A leucine at the end of a helix, with small alanines before it and an arginine in the loop beyond, marks this site on bacterial RNA 2',3'-cyclic phosphodiesterase.

The target sequence: MGRGHCRVKERTNLKCYKTPVRLFLAVDIPEYQRAELARLCHGVENARWTPPAQFHCTLRFLGEVKDSRLPELKAALALLRRPAFTCRVSGVGCFPPLPEAGRGARVLWAALQPRGELAALKQSLDRALEAFGPDEEREFTPHITLARLKNAAPQAVAGWLQRHATLSLPEFSLRDIALYASELKPEGALHQVLGRFGAS

The starting minibinder, 75 residues long: SELERRLGGVSPRTAFRLKRRMEAFFAEAARDGGSRRTRRRFRRFFRENAAELANLFQADFFSDEEREKARKLLQ

Predicted complex (target, then binder):
Amino acid sequence: MGRGHCRVKERTNLKCYKTPVRLFLAVDIPEYQRAELARLCHGVENARWTPPAQFHCTLRFLGEVKDSRLPELKAALALLRRPAFTCRVSGVGCFPPLPEAGRGARVLWAALQPRGELAALKQSLDRALEAFGPDEEREFTPHITLARLKNAAPQAVAGWLQRHATLSLPEFSLRDIALYASELKPEGALHQVLGRFGAS
Amino acid sequence: SELERRLGGVSPRTAFRLKRRMEAFFAEAARDGGSRRTRRRFRRFFRENAAELANLFQADFFSDEEREKARKLLQ
């Protein structure tokens, strides 16, 4: 019952701070596309621009996963069929979609294509990972977050979207998917790769 | 050993024991059409041996056919 837990002694204790690991699965963005996307990361007041090193397209969020379940998670991912298609970054958007007056977008993003094959990959992940929680039921919009917004002016967001509406970067091969652990720090999220699946 | 290194750090004895267990589950699934009981038992086996199985899958120890059968049992 209490196996694997640290105990705290009042006087000289080491306190065990082990918490469930927060995980997500993503497609990495190659260096060339990453550098091109970085060039879009300006021109909106009150934007917190994503560091280019952290650009990615999330396929599945796993949330908090106990360390004891990580071998099971990795085994299920290692069993997946290797993805074999090309992707391209094409277009931009925001979440929520550009709103009526008095509401604001919270995220600026670039789209990752093709939606059909990325959705199929996500579906296979969700089936393989059924034991790790329920599937998401909302629409899957493959995207790369470029900024998080707080109090950004709607006109500035609209202008940014208009300026980059024709974004189209060269295709790249999807070779694997990456399992990330994410830790939220005062200076932003820290991502650590725990494994890659699908590469040979 | 060199064989153990190629098996992702899993001993040959363990690797072949797990392969035989996998084959037994596949035969059982063929007989009962992948019953709920068989799938539940397979999921427990998979979880109990997850670290070794992950290494063996990444080392290509199992064939594409064996991988597909395992995927179906985990559904």

That leucine is target L79, and the binder meets it with helices 3 and 4. Each mutant is made from the incumbent, the best design so far, and compared with it. All structures and binding effects here come from computation, not experiment.

Problem: What does R67K, in binder helix 4, do?

Solution: It ranks better and becomes the incumbent. Arginine lies against target L79 and hydrogen-bonds to the backbone of target A78. Lysine keeps the L79 contact, loses the bond and sits near the like charge of target R82. Meanwhile, binder D60 gains a salt bridge with R82, which may outweigh those costs.

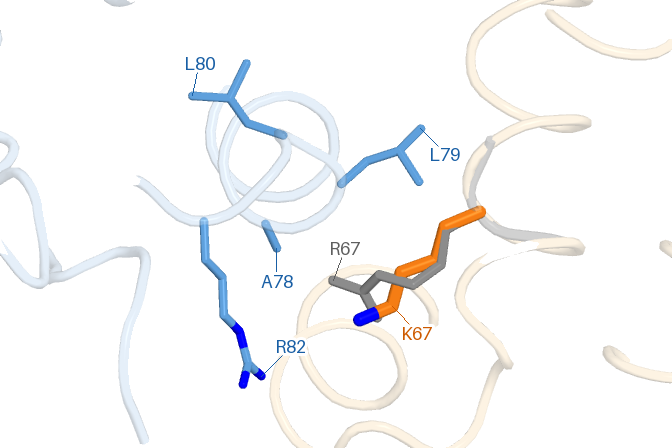
R67K beside target A78, L79, L80 and R82, with the old side chain gray, the new orange and the target blue. Dashes in these pictures mark polar contacts in a single prediction; the text goes by what most predictions agree on, which may be fewer bonds.

Problem: How does F57M, in binder helix 3, fare?

Solution: It ranks far worse. Phenylalanine covers target A78 and L79, whereas the methionine mutant cannot be placed reliably on the target. Both side chains are hydrophobic, so the ring's breadth and rigidity probably matter.

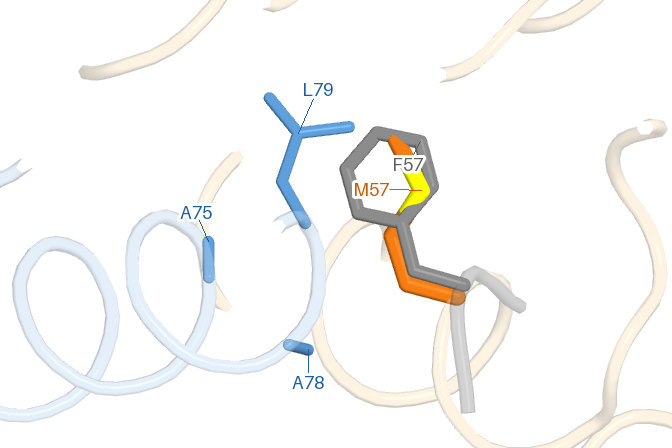
F57M with target A75, A78 and L79.

Problem: What about Q58H, next along that helix?

Solution: The prediction is strongly deleterious. Glutamine touches target A78 and F197 and hydrogen-bonds to the backbone of target R196. With histidine, no dependable complex emerges, perhaps because its ring cannot reproduce the amide's reach and geometry.

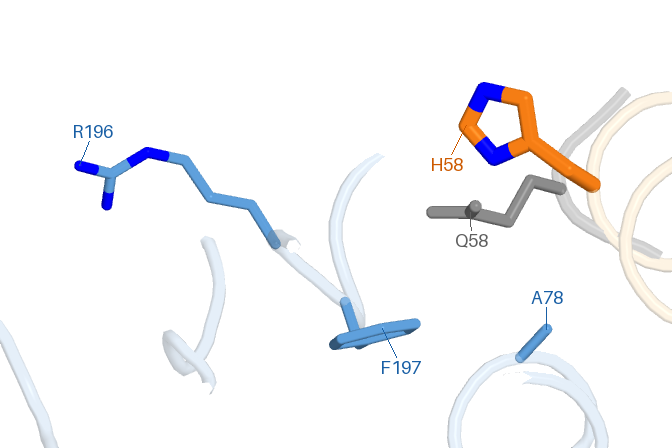
Q58H with target A78, R196 and F197.

Problem: What if R21E in binder helix 2 joins E68D and K72A in helix 4?

Solution: Together they are predicted to be neutral, and none is kept. Binder positions 21 and 72 make no lasting target contact before or after, and the shorter aspartate preserves glutamate's salt bridge with target R81.

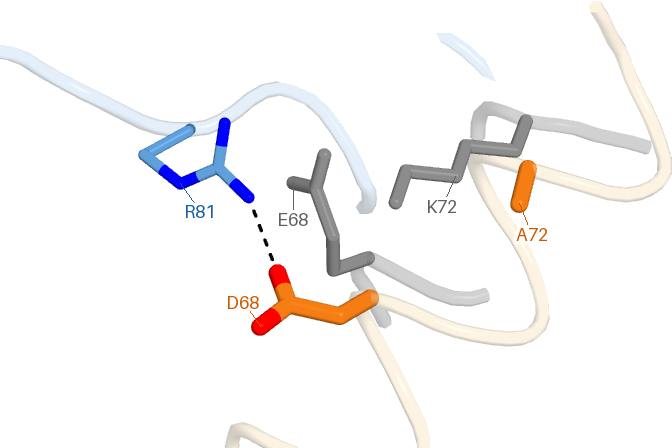
E68D and K72A with target R81.

Problem: How does A70F, in binder helix 4, compare?

Solution: It ranks about the same, so alanine stays. Either residue rests on target L79, and the much larger ring finds no additional partner.

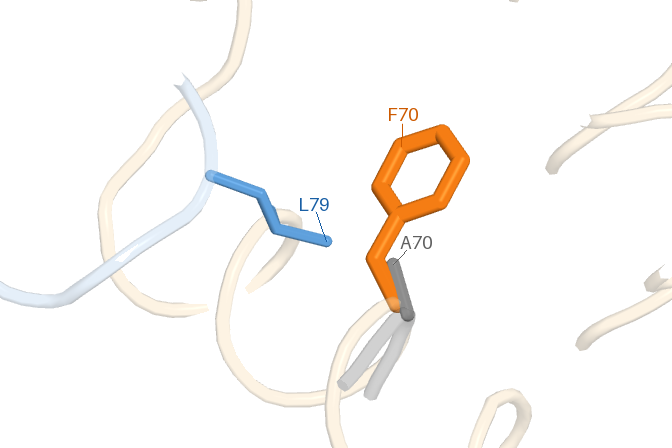
A70F with target L79.

Problem: What comes of E28Q in binder helix 2 with E68D and R71L in helix 4?

Solution: The set is predicted to be beneficial, and all three enter the incumbent. Binder R71 hydrogen-bonds to the backbone of target L79 and touches L79 and R81, bringing two positive charges together. Leucine gives up the bond and settles against target L79 and A128. Binder D68 retains the bridge to R81, while position 28 stays out of contact. Elsewhere, binder F46 gains target E72, and binder Q58 leaves target A78. Nonpolar packing without repulsion plausibly explains the gain, though R71L is not tested alone.

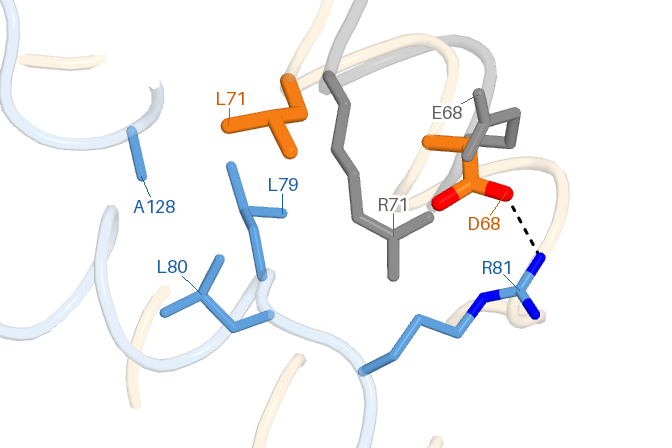
R71L and E68D with target L79, L80, R81 and A128.

Problem: Where does M22I, in binder helix 2, rank?

Solution: Roughly level with the incumbent, which stands. Neither side chain steadily engages the target, and binder Q58 regains target A78 without evident benefit.

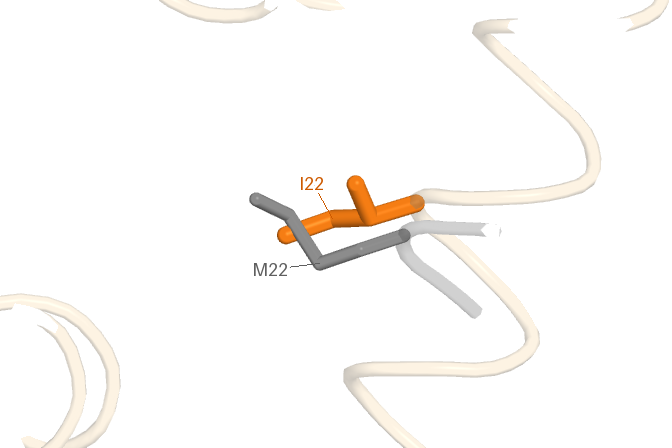
M22I, with no target residue near enough to draw.

Problem: What happens with F46L, A50V and F57Q, all in binder helix 3?

Solution: This mutant ranks far worse. In the incumbent, F46 spans target E72, A75, A76 and L79, A50 meets target P71 and E72, and F57 covers target A78 and L79. The mutant's placement is uncertain. Losing both rings is a likely cause, but valine could also crowd a close fit.

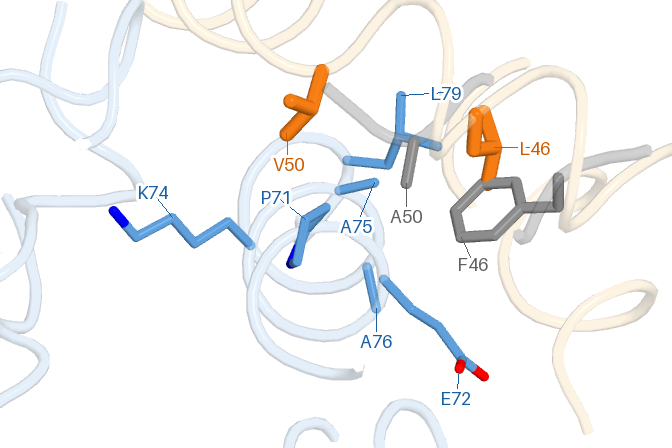
F46L and A50V with target P71, E72, A75, A76 and L79.

Problem: How do R47H and A51L in binder helix 3 fare with K67F in helix 4?

Solution: They are predicted to be highly deleterious. Beforehand, R47 leans on target E72, A51 grazes target P71, and K67 lies against target L79. Afterward, there is no trustworthy arrangement from which to assign blame.

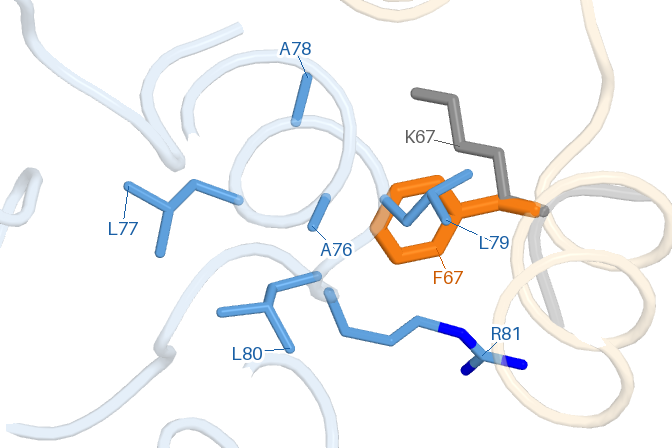
K67F laid onto the earlier design's pose, with target A76 through R81.

Problem: And F46Y and A51S in binder helix 3, with K67I in helix 4?

Solution: These rank far worse. Hydroxyls are added where F46 meets the patch around target A75 and where A51 brushes target P71, while position 67, beside target L79, loses its charge. No convincing complex is modelled, and any of the three could contribute.

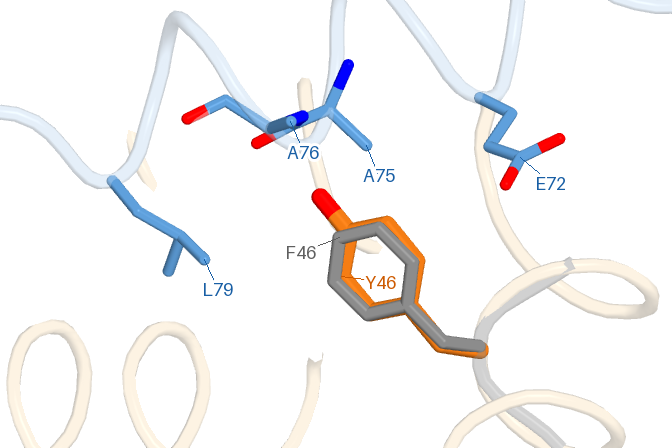
F46Y laid onto the earlier design's pose, with target E72, A75, A76 and L79.

Problem: What follows from K67Q and D68Q in binder helix 4, plus Q75E at the chain's end?

Solution: The mutant ranks far worse. Binder Q67 keeps target L79, adds a hydrogen bond to its backbone and touches target R81. Binder E75 forms a salt bridge with target R127, which glutamine only skims. However, binder Q68 loses the bridge to R81, which passes to binder D64, and binder F46 loses target E72. The new polar contacts apparently fail to compensate.

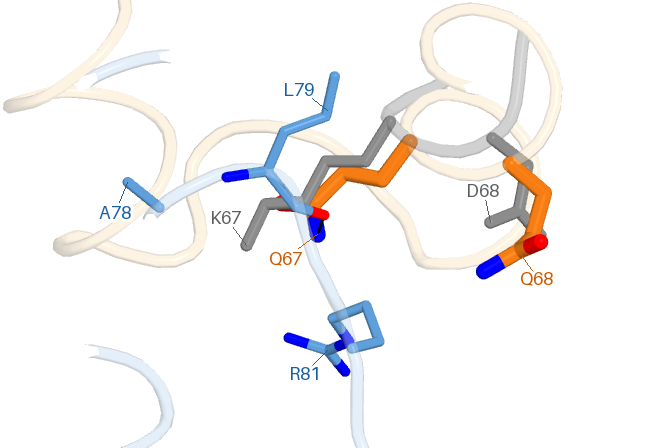
K67Q and D68Q with target A78, L79 and R81.

Problem: What does S63T, in the loop before binder helix 4, do?

Solution: It is predicted to be neutral and is not retained. Both residues are small and polar, and neither holds a contact with the target.

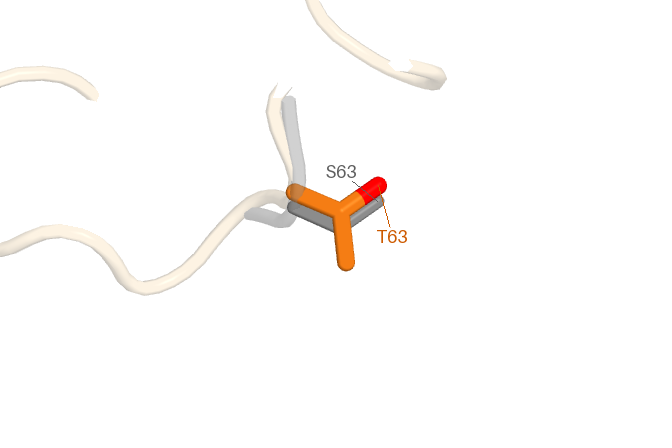
S63T, with no target residue within drawing distance.

Problem: How does K67L, in binder helix 4, fare?

Solution: It ranks far worse. Leucine keeps lysine's contact with target L79 and adds target R81. Binder F57 gains target A75 and a backbone hydrogen bond to R81, while binder Q58 trades its bond to target R196 for contact with target A78. That lost bond or the lost charge may matter, but the contacts do not clearly explain so large a drop.

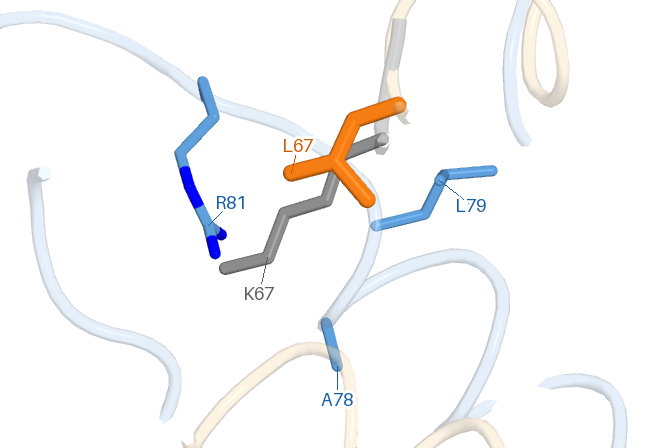
K67L with target A78, L79 and R81.

Problem: What is the effect of R43K, in binder helix 3?

Solution: The ranking hardly moves, and arginine stays. The positive charge is conserved, and neither residue has a stable partner on the target.

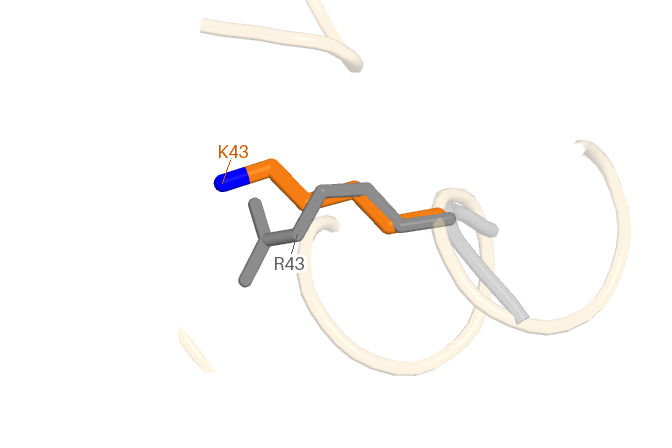
R43K, with no target residue close enough to show.

Problem: What about K72A alone, in binder helix 4?

Solution: The prediction is neutral, leaving the incumbent in place. Lysine has no persistent target contact to lose, and alanine makes none.

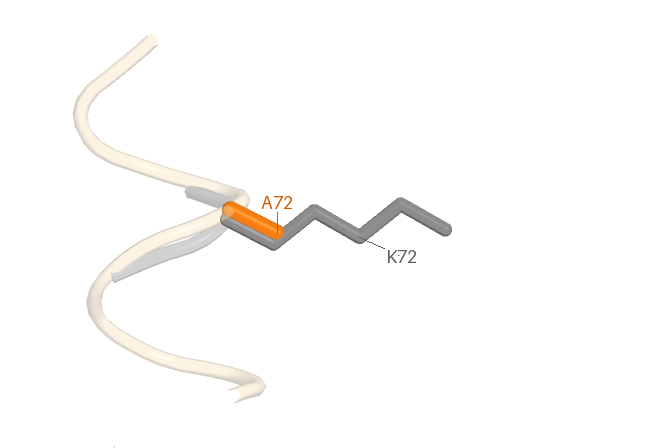
K72A, with no target residue near enough to draw.

Problem: What if Q28E in binder helix 2 accompanies K67R and L71R in helix 4?

Solution: Restoring these starting residues ranks far worse. Both arginines hydrogen-bond to the target backbone, R67 at A78 and L79, and R71 at L79. Yet binder position 71 exchanges target A128 for L80 and returns a positive charge near target R81. Binder F46 loses target E72, and position 28 remains uninvolved. The added bonds seem not to repay the repulsion and altered packing.

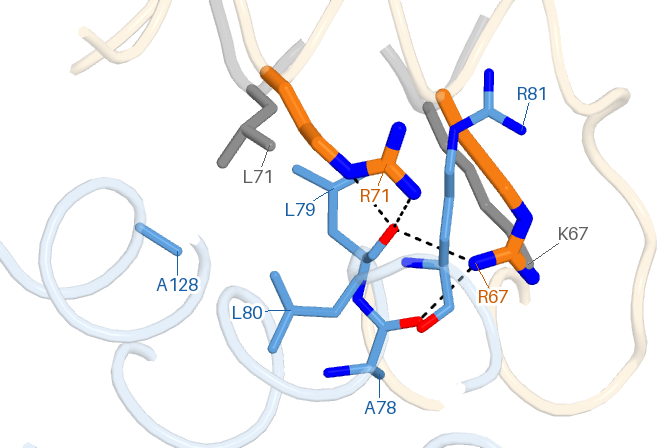
L71R and K67R with target A78, L79, L80, R81 and A128.

Problem: How does F46Y, in binder helix 3, do by itself?

Solution: It is predicted to be strongly deleterious. Phenylalanine fits against target E72, A75, A76 and L79, and adding just a hydroxyl leaves the binder without a reliable placement. This largely nonpolar patch probably offers that group too little room or no hydrogen-bond partner.

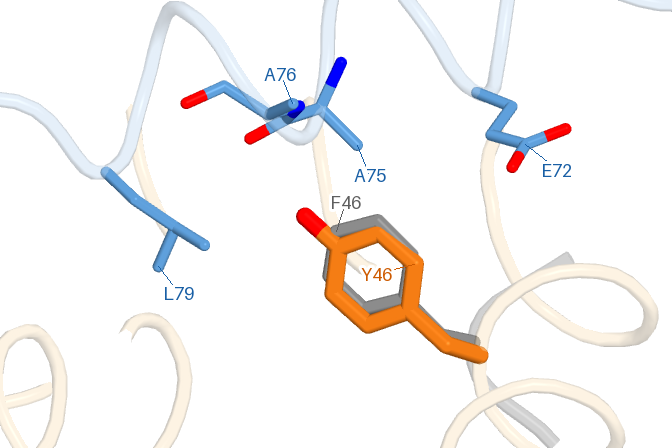
F46Y with target E72, A75, A76 and L79.

The best design carries E28Q, R67K, E68D and R71L. It ranks far better than the start, and its interface is predicted with confidence.

Its sequence: SELERRLGGVSPRTAFRLKRRMEAFFAQAARDGGSRRTRRRFRRFFRENAAELANLFQADFFSDEEKDKALKLLQ

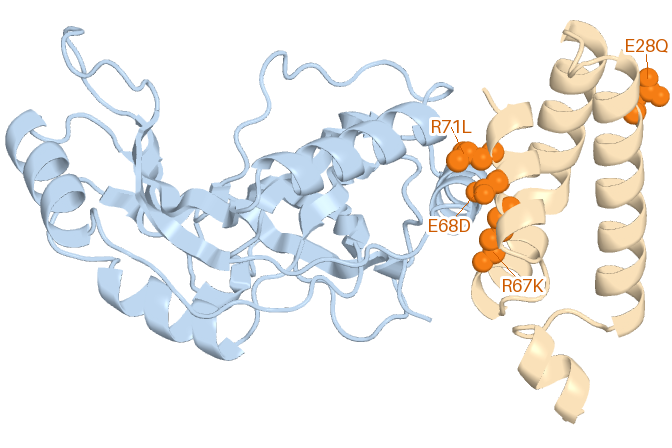
The final complex, with the target pale blue, the binder pale orange and side chains that differ from the start as orange spheres.

What, then, does this target want? The predictions favor a nonpolar surround for target L79 and the nearby alanines: phenylalanines at binder positions 46 and 57, and probably leucine at 71, reaching target A128. Binder A50, A54 and A70 complete the packing, with room for a ring at 70, and binder R47 rests on target E72. Among the polar residues, the predictions favor binder Q58 bonded to the backbone of target R196, lysine over arginine or leucine at binder position 67, and apparently either acid at 68 facing target R81.

They disfavor tyrosine at binder position 46, methionine at 57, histidine at 58 and, less certainly, a positive charge at 71. Substitutions confined to positions away from the interface change little, and extra hydrogen bonds or salt bridges do not ensure a better ranking.